# A nanobody interface with General stress protein 26

The target was General stress protein 26 from *Nocardia tenerifensis*.

Target sequence: MTGVTELGDIAPSFVDLAHSIVWCTVSTTDAAGRPRSRILHPIWQWDGQELTGWILTGKTPPKVAQLAHSPYVAANYWAPTHDTCLAECTAEWVDDLATKTEQWERFRDTPPPLGYDPGGIGIPEWTGPESPSVSLLRLRPWRLRVLPGKDFLEGRPATSWRAT

Starting nanobody sequence: QVQLVESGGGLVQAGGSLRLSCAASGRKFSRYTMAWFRQAPGKEREFVAAVYTSGVTEYADSVKGRFTISRDNAKNTVFLQMNSLKPEDTAVYYCAADLFGTRIRAPDKYNYWGQGTQVTVSS

Folding the sequences together gives this model.
Amino acid sequence: MTGVTELGDIAPSFVDLAHSIVWCTVSTTDAAGRPRSRILHPIWQWDGQELTGWILTGKTPPKVAQLAHSPYVAANYWAPTHDTCLAECTAEWVDDLATKTEQWERFRDTPPPLGYDPGGIGIPEWTGPESPSVSLLRLRPWRLRVLPGKDFLEGRPATSWRAT
Amino acid sequence: QVQLVESGGGLVQAGGSLRLSCAASGRKFSRYTMAWFRQAPGKEREFVAAVYTSGVTEYADSVKGRFTISRDNAKNTVFLQMNSLKPEDTAVYYCAADLFGTRIRAPDKYNYWGQGTQVTVSS
């Protein structure tokens, strides 16, 4: 494991791999301390200082309960090329309309297969970012890991970063 | 969608200065990482400078200390102040925009481009 001290030394490569893989497993913890997981579709943004993950999703009762119990999540990516990357994050529901609108539009304006029109995926209630069934999660990484498949296959270490 | 239009190019003597502007149409300018690239005849398009949405900047080594990129989100405009110009800076300069801030030096990561503005630096 090769640790880097600056987020900017790893965030661009994390975003590149995550966006090439698209779908990830997001793990949460239930009240009994058991891991729970589902497949989700984040879009990540590196702004030169902070790395943020955004997920448009619904607030299902298990998701709400688990995130209320613990805000810590892991977003883990794997591709058949053996490219992997991991973001260990805090997750926060974001309810303000301005931020929901911005991220709705980011998903819509991003080319496929990474982006999609949230109003065009066959969820009748998803008519716009103001719809009550449209919810937004913000992921803030405290640890990152990146391992391109070529490095894995050649026995080279992953790159990692953690917040201090 | 964003449309980009560069201006401010021209002919200048070595040692001189020019200021390029890139006007963006559309409501979402503040969401884009903005960059300048340049292309001389017979050469590949090369990175010049970028400004992230946070305001953090990056420069190619060949222009660092001479060029300054900046943005004005209220006016939907990105600028490139070019000082101490050299004949080697002669190129068509392109403005580009990207939503993610991933590998900002790679032209293939940018989805939106202007038509370019010519900068010619004479000896």

All structures and binding outcomes here were predicted from modelled interfaces, and none was measured.

## The CDR2 edge and CDR3

The first variant, V56F/G101E (numbered sequentially along the chain), changed the binder's Val56, which lay against target Gly48 and Gln49, and its Gly101, which grazed target Trp46. It was predicted to bind much more weakly than the starting design, which remained the reference. No reliable binding geometry emerged. Either larger side chain may have crowded this stretch of the target, but their effects could not be separated.

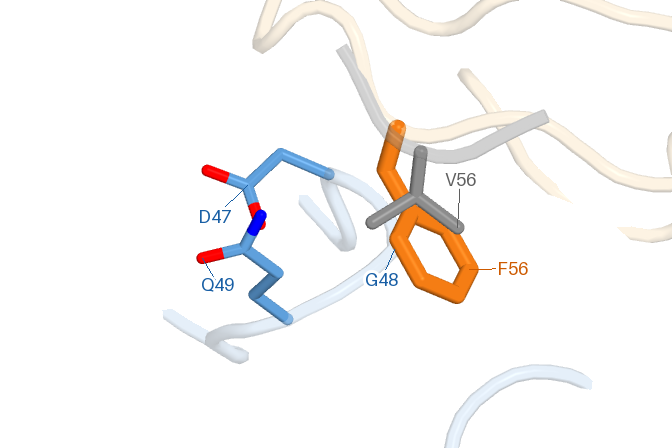
V56F is shown with the old side chain in gray, the new one in orange, and target Asp47, Gly48 and Gln49 in blue. The close-ups each come from a single predicted structure, whose polar contacts are dashed; some don't hold up in repeat predictions, and the text doesn't count them.

V56N/K109R altered the same CDR2 valine along with Lys109 in CDR3, which formed a salt bridge with target Asp16. The pair was predicted to diminish binding sharply and was dropped. The complex was too uncertain to assign contacts. Since arginine preserves the positive charge, placing polar asparagine at a packing position was a plausible cause, though neither mutation was tried alone.

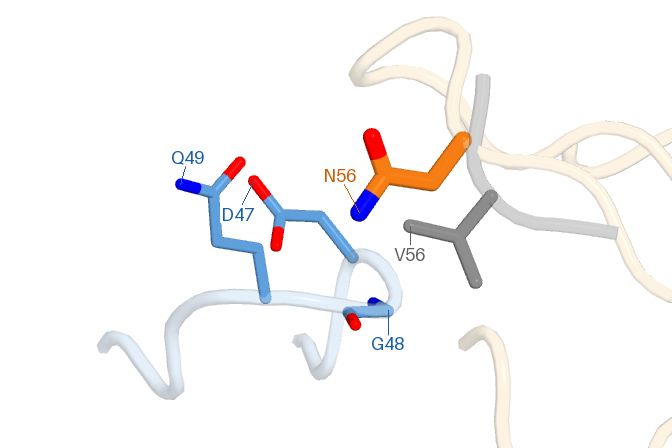
V56N is shown beside target Asp47, Gly48 and Gln49.

N111Q lengthened a CDR3 side chain that only brushed target Pro111. Predicted binding was essentially unchanged, and the reference stood. The glutamine found no lasting partner, while binder Val56 lost its contact with target Gly48 and binder Thr102 its hydrogen bond to target Pro12. Those interactions therefore seemed dispensable.

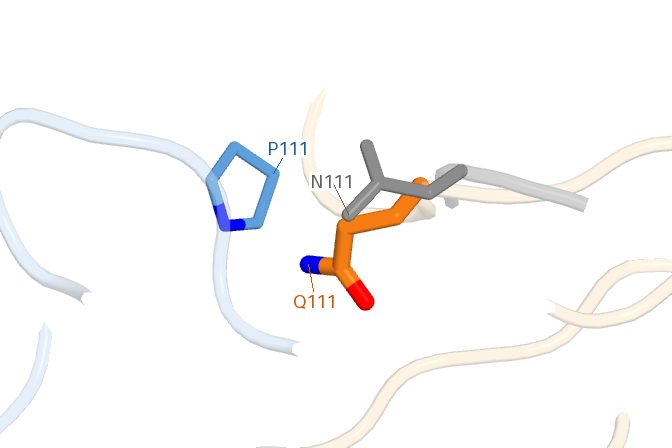
N111Q is shown near target Pro111.

## CDR3 along the helix around target Val15

T102S removed a methyl group from binder Thr102, which hydrogen-bonded to the backbone of target Pro12 and rested on target Val15. This variant was predicted to bind more tightly and became the reference. The serine sat against target Val15 and Asp16 without that hydrogen bond. A smaller, unbranched residue may have let the loop settle more comfortably along the helix.

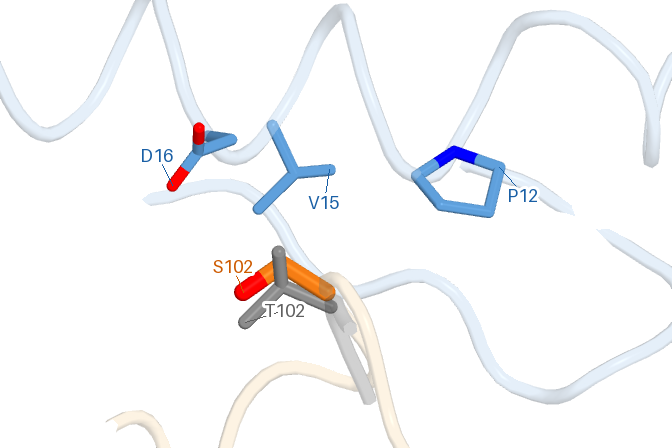
T102S is shown with target Pro12, Val15 and Asp16.

In D98M/F100D, binder Asp98 had no persistent target partner, whereas binder Phe100 lay against target His19, Ile43, Thr110 and Leu114 and shared a backbone hydrogen bond with target Trp46. Together the mutations were predicted to boost binding, and both were carried forward. Asp100 kept the backbone bond, touched target Val15 and His19, and hydrogen-bonded to that histidine. Elsewhere, binder Arg31 gained a salt bridge with target Asp109, and binder Tyr52 a hydrogen bond to target Trp46. These polar interactions may have outweighed the lost aromatic packing. Met98 made no stable target contact, but an effect on loop shape could not be excluded.

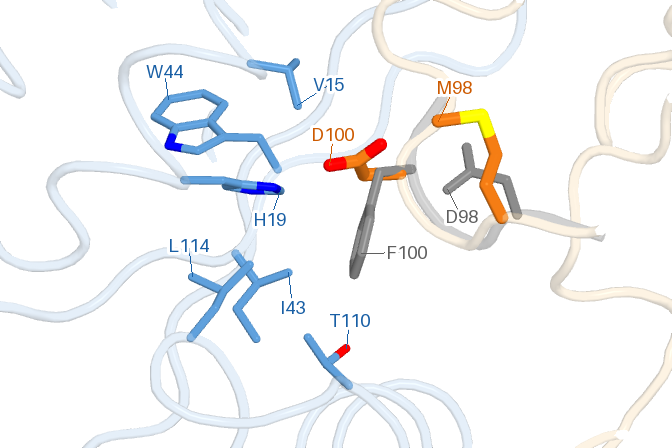
D98M/F100D is shown with target residues including Val15, His19, Ile43, Thr110 and Leu114.

## The surfaces around target Trp46 and Pro12

Y52D replaced the CDR2 tyrosine that covered target Trp46, Asp47 and Gly48 and hydrogen-bonded to the tryptophan. Much weaker binding was predicted, so the tyrosine stayed. The variant could not be placed dependably on the target. Aspartate probably gave up the ring's broad packing surface, and it would also bring a negative charge near target Asp47.

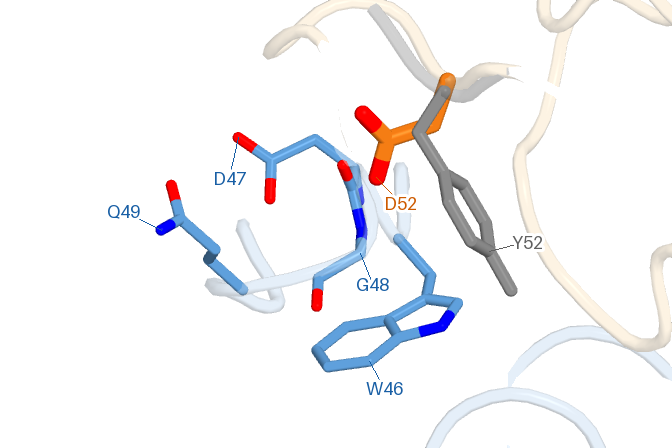
Y52D is overlaid on the reference pose beside target Trp46, Asp47, Gly48 and Gln49.

R103L exchanged a CDR3 arginine that leaned on target Asp16 and formed a salt bridge with it. The mutation was predicted to boost binding, giving a new reference. Leucine nestled against target Pro12 and Asp16, and binder Asn111 came to rest on target Pro111. An exposed salt bridge often contributes little because water competes for both charges, so covering the nonpolar ring of Pro12 may have been worth more. Binder Lys109 also still supplied a countercharge for target Asp16.

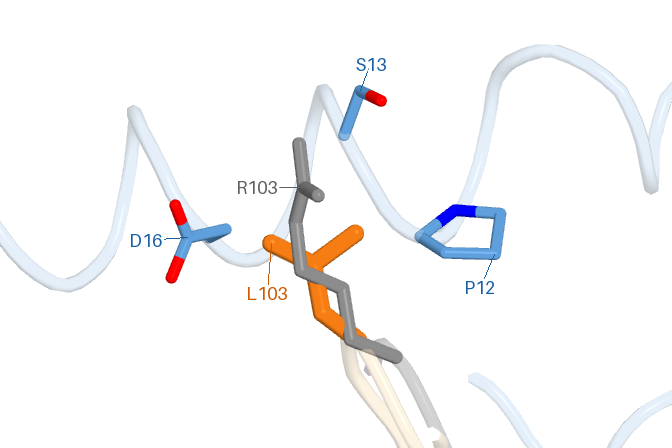
R103L is shown with target Pro12, Ser13 and Asp16.

Y110W enlarged a CDR3 aromatic residue that had no consistent contact with the target. It made no appreciable difference to predicted binding and was not kept. Tryptophan likewise failed to engage the target, so its extra surface apparently went unused. Packing was lost between binder Leu99 and target Thr110, and between binder Asn111 and target Pro111.

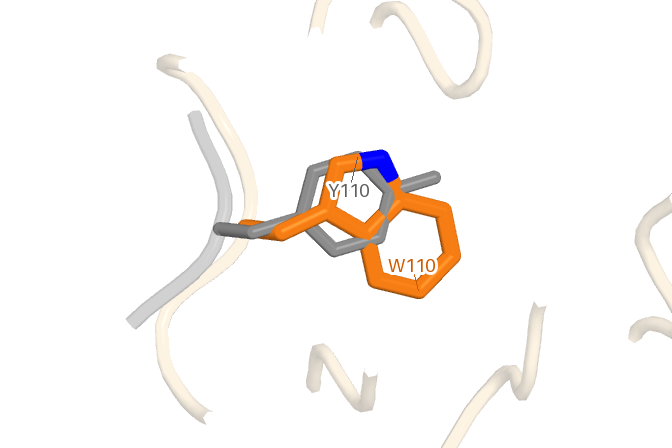
Y110W is shown with no target residue close enough to draw.

Y52V put a small hydrophobic side chain in place of the binder tyrosine spanning target Trp46 to Gly48. The variant was predicted to bind far more weakly and was set aside. It yielded no trustworthy pose. With both a charged and a nonpolar replacement faring poorly, the likely common cause was loss of the tyrosine's reach, flat ring or hydrogen bond.

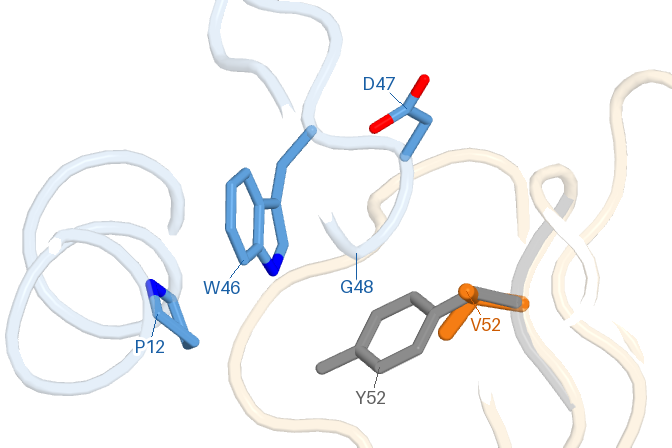
Y52V is overlaid on the reference pose near target Pro12, Trp46, Asp47 and Gly48.

V56L/G101Y added bulk at binder Val56, next to target Gly48 and Gln49, and at binder Gly101, at the fringe of target Trp46. These mutations were predicted to diminish binding greatly, leaving the reference in place. The modelled arrangement was again unreliable. As with V56F/G101E, there may have been no room for a side chain at position 101, but the accompanying change at position 56 left this unproven.

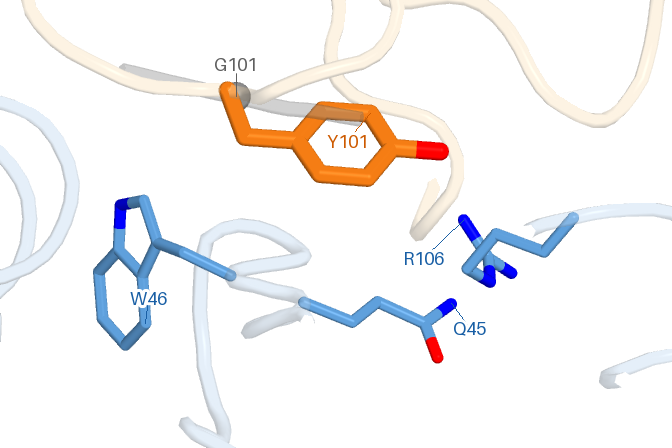
G101Y is shown with target Gln45, Trp46 and Arg106.

## The middle of CDR3 and the CDR1 flank

S102P substituted the binder serine, which in the current reference rested on target Val15. The proline variant was predicted to bind much more weakly and was discarded. It still lay against target Val15 and also touched Asp16, so the contacts did not explain the loss. Proline restricts the backbone and lacks an amide hydrogen, either of which could have disturbed the loop.

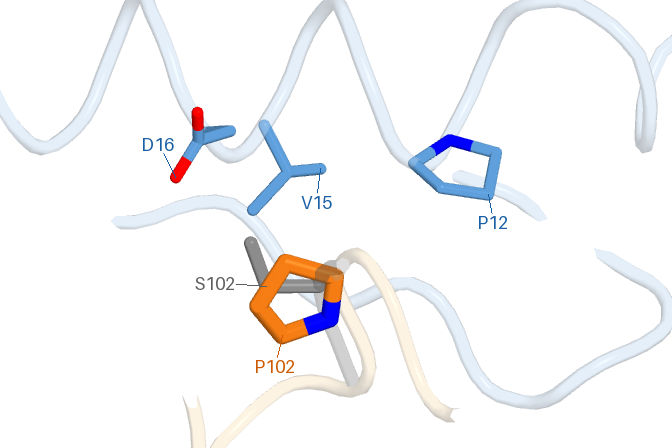
S102P is shown beside target Pro12, Val15 and Asp16.

D100F/S102G restored phenylalanine at binder Asp100, which by then only skimmed target Trp44, Gln45 and Trp46, and removed the serine side chain touching target Val15. Predicted binding held about level, and the reference was retained. Phe100 regained its original contacts and also reached target Arg106, as did binder Arg31. Gly102 hardly met target Pro12 and Val15, while binder Leu99 and Asn111 lost their packing on target Thr110 and Pro111, respectively. Gains and losses may have cancelled, and the result cautioned against crediting Asp100 alone for the earlier improvement.

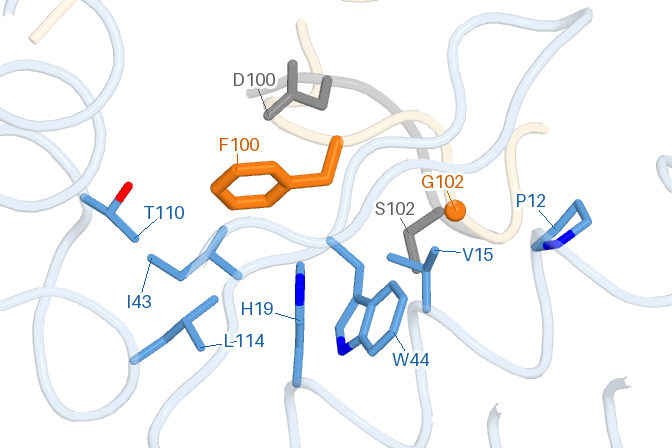
D100F/S102G is shown with target residues including Pro12, Val15, His19, Ile43 and Leu114.

R27Y changed a CDR1 arginine in marginal contact with target Arg108 and Asp109. The variant was predicted to bind about as well as the reference and was not adopted. Tyrosine made no lasting contact, while binder Arg31 gained packing on target Arg106 and binder Asn111 lost it on target Pro111. Position 27 appeared too peripheral to matter much.

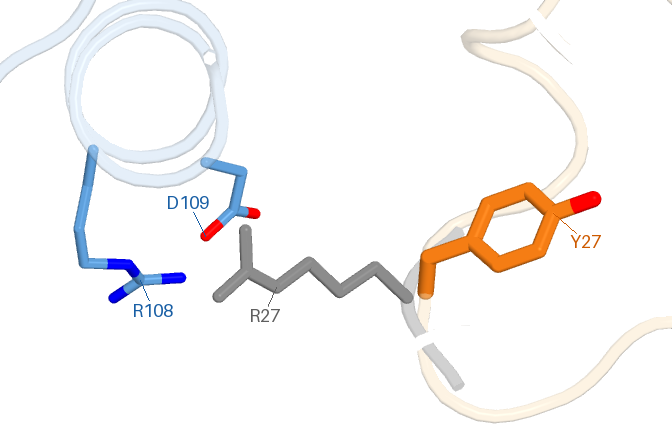
R27Y is shown near target Arg108 and Asp109.

## The target loops at Asp47 and Pro111

S54T/L103G involved binder Ser54, which lay against target Asp47 and Gln49 and bonded to the Asp47 backbone through both its main chain and its hydroxyl, and binder Leu103, which covered target Pro12 and Asp16. The combination was predicted to diminish binding substantially and was rejected. Thr54 kept the side-chain bond and packing at Asp47 but lost the main-chain bond and the Gln49 contact. Gly103 scarcely reached target Pro12, and binder Arg31 lost a salt bridge with target Glu102. Both mutated sites gave up contacts, so either could have been responsible.

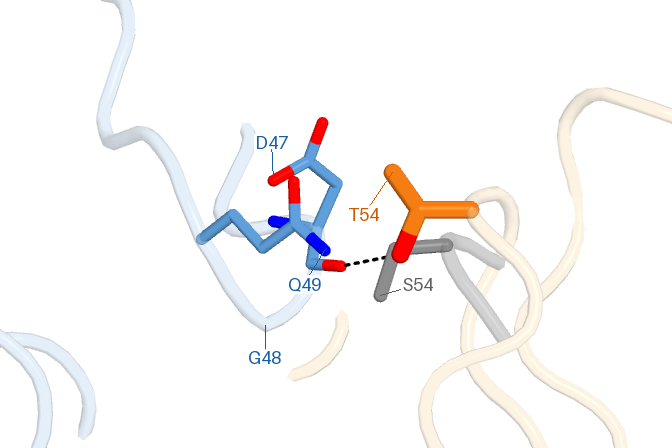
S54T is shown with target Asp47, Gly48 and Gln49.

Y52I/D100E replaced the binder tyrosine on target Trp46 to Gly48 and lengthened the binder aspartate lying loosely by target Trp44 to Trp46. Far weaker binding was predicted, and neither mutation was kept. There was no credible complex to inspect. Given the earlier results at position 52, losing the tyrosine was probably sufficient, and the glutamate's effect remained unknown.

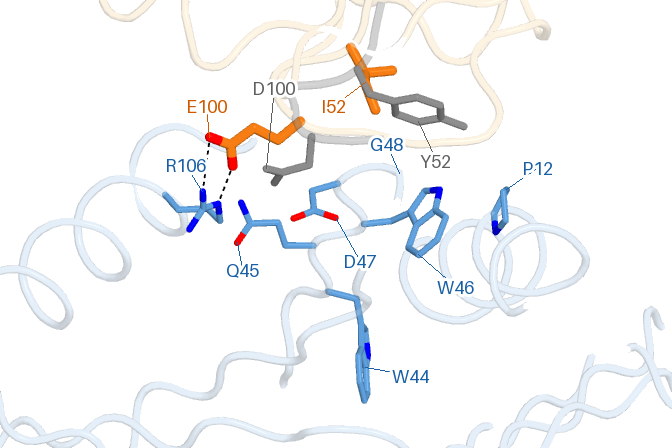
Y52I/D100E is shown with target Pro12, Trp44 to Gly48, and Arg106.

L99I/D100T altered binder Leu99, seated against target Asp109 and Thr110, and the same lightly engaged Asp100. This variant was predicted to bind much more weakly, so the reference was unchanged. Its placement was too doubtful to interpret. Isoleucine and threonine both branch close to the backbone and may have reshaped CDR3, although neither was isolated.

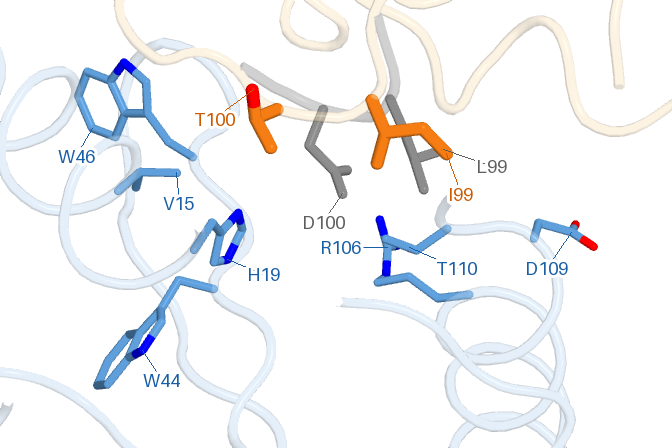
L99I/D100T is overlaid on the reference pose with target residues including His19, Trp46, Asp109 and Thr110.

N111T replaced the binder asparagine resting on target Pro111. Predicted binding stayed much the same, and asparagine was retained. Threonine made only glancing contact with the proline, again suggesting that this edge of the interface contributed little.

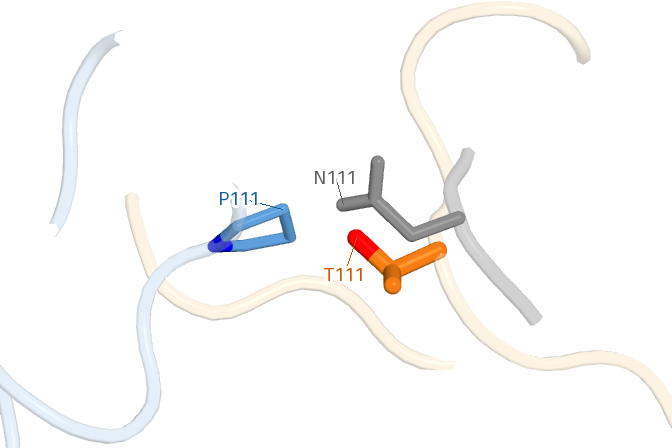
N111T is shown next to target Pro111.

## The whole interface

The best design overall was D98M/F100D/T102S/R103L, which was predicted to bind far more tightly than the starting nanobody and had a confidently modelled interface.

Final sequence: QVQLVESGGGLVQAGGSLRLSCAASGRKFSRYTMAWFRQAPGKEREFVAAVYTSGVTEYADSVKGRFTISRDNAKNTVFLQMNSLKPEDTAVYYCAAMLDGSLIRAPDKYNYWGQGTQVTVSS

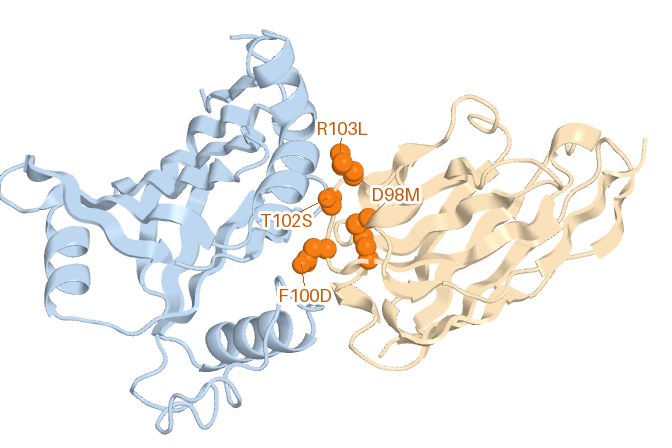
The final complex is shown with the target in pale blue, the binder in pale orange, and the D98M/F100D/T102S/R103L side chains as orange spheres.

The predictions favored a binder that covered target Trp46 to Gln49 with CDR2. Tyr52 had the strongest support, since neither aspartate nor valine could stand in for it. A small hydrogen-bonding serine at binder position 54 and a compact valine at 56 completed this patch, though evidence for them came only from paired mutations.

Along the target helix from Pro12 to Asp16, the predictions favored a small serine at binder position 102 and a hydrophobic leucine at 103, with binder Lys109 pairing with target Asp16. On the target's other helix, acidic Glu102, Glu105 and Asp109 were met by the binder's basic Lys28 and Arg31, which were never varied, while binder Leu99 lay against target Asp109 and Thr110. Binder Met98 and Asp100 were favored as a pair, although phenylalanine at 100 did about as well alongside Gly102. The changes tried at binder positions 27, 110 and 111 offered no predicted gain.

The clearest changes to avoid in the binder, by these predictions, were shrinking Tyr52 and placing proline at 102. Paired mutations also argued, less conclusively, against large residues at 101, glycine at 103, and side chains branched near the backbone at 54, 99 and 100.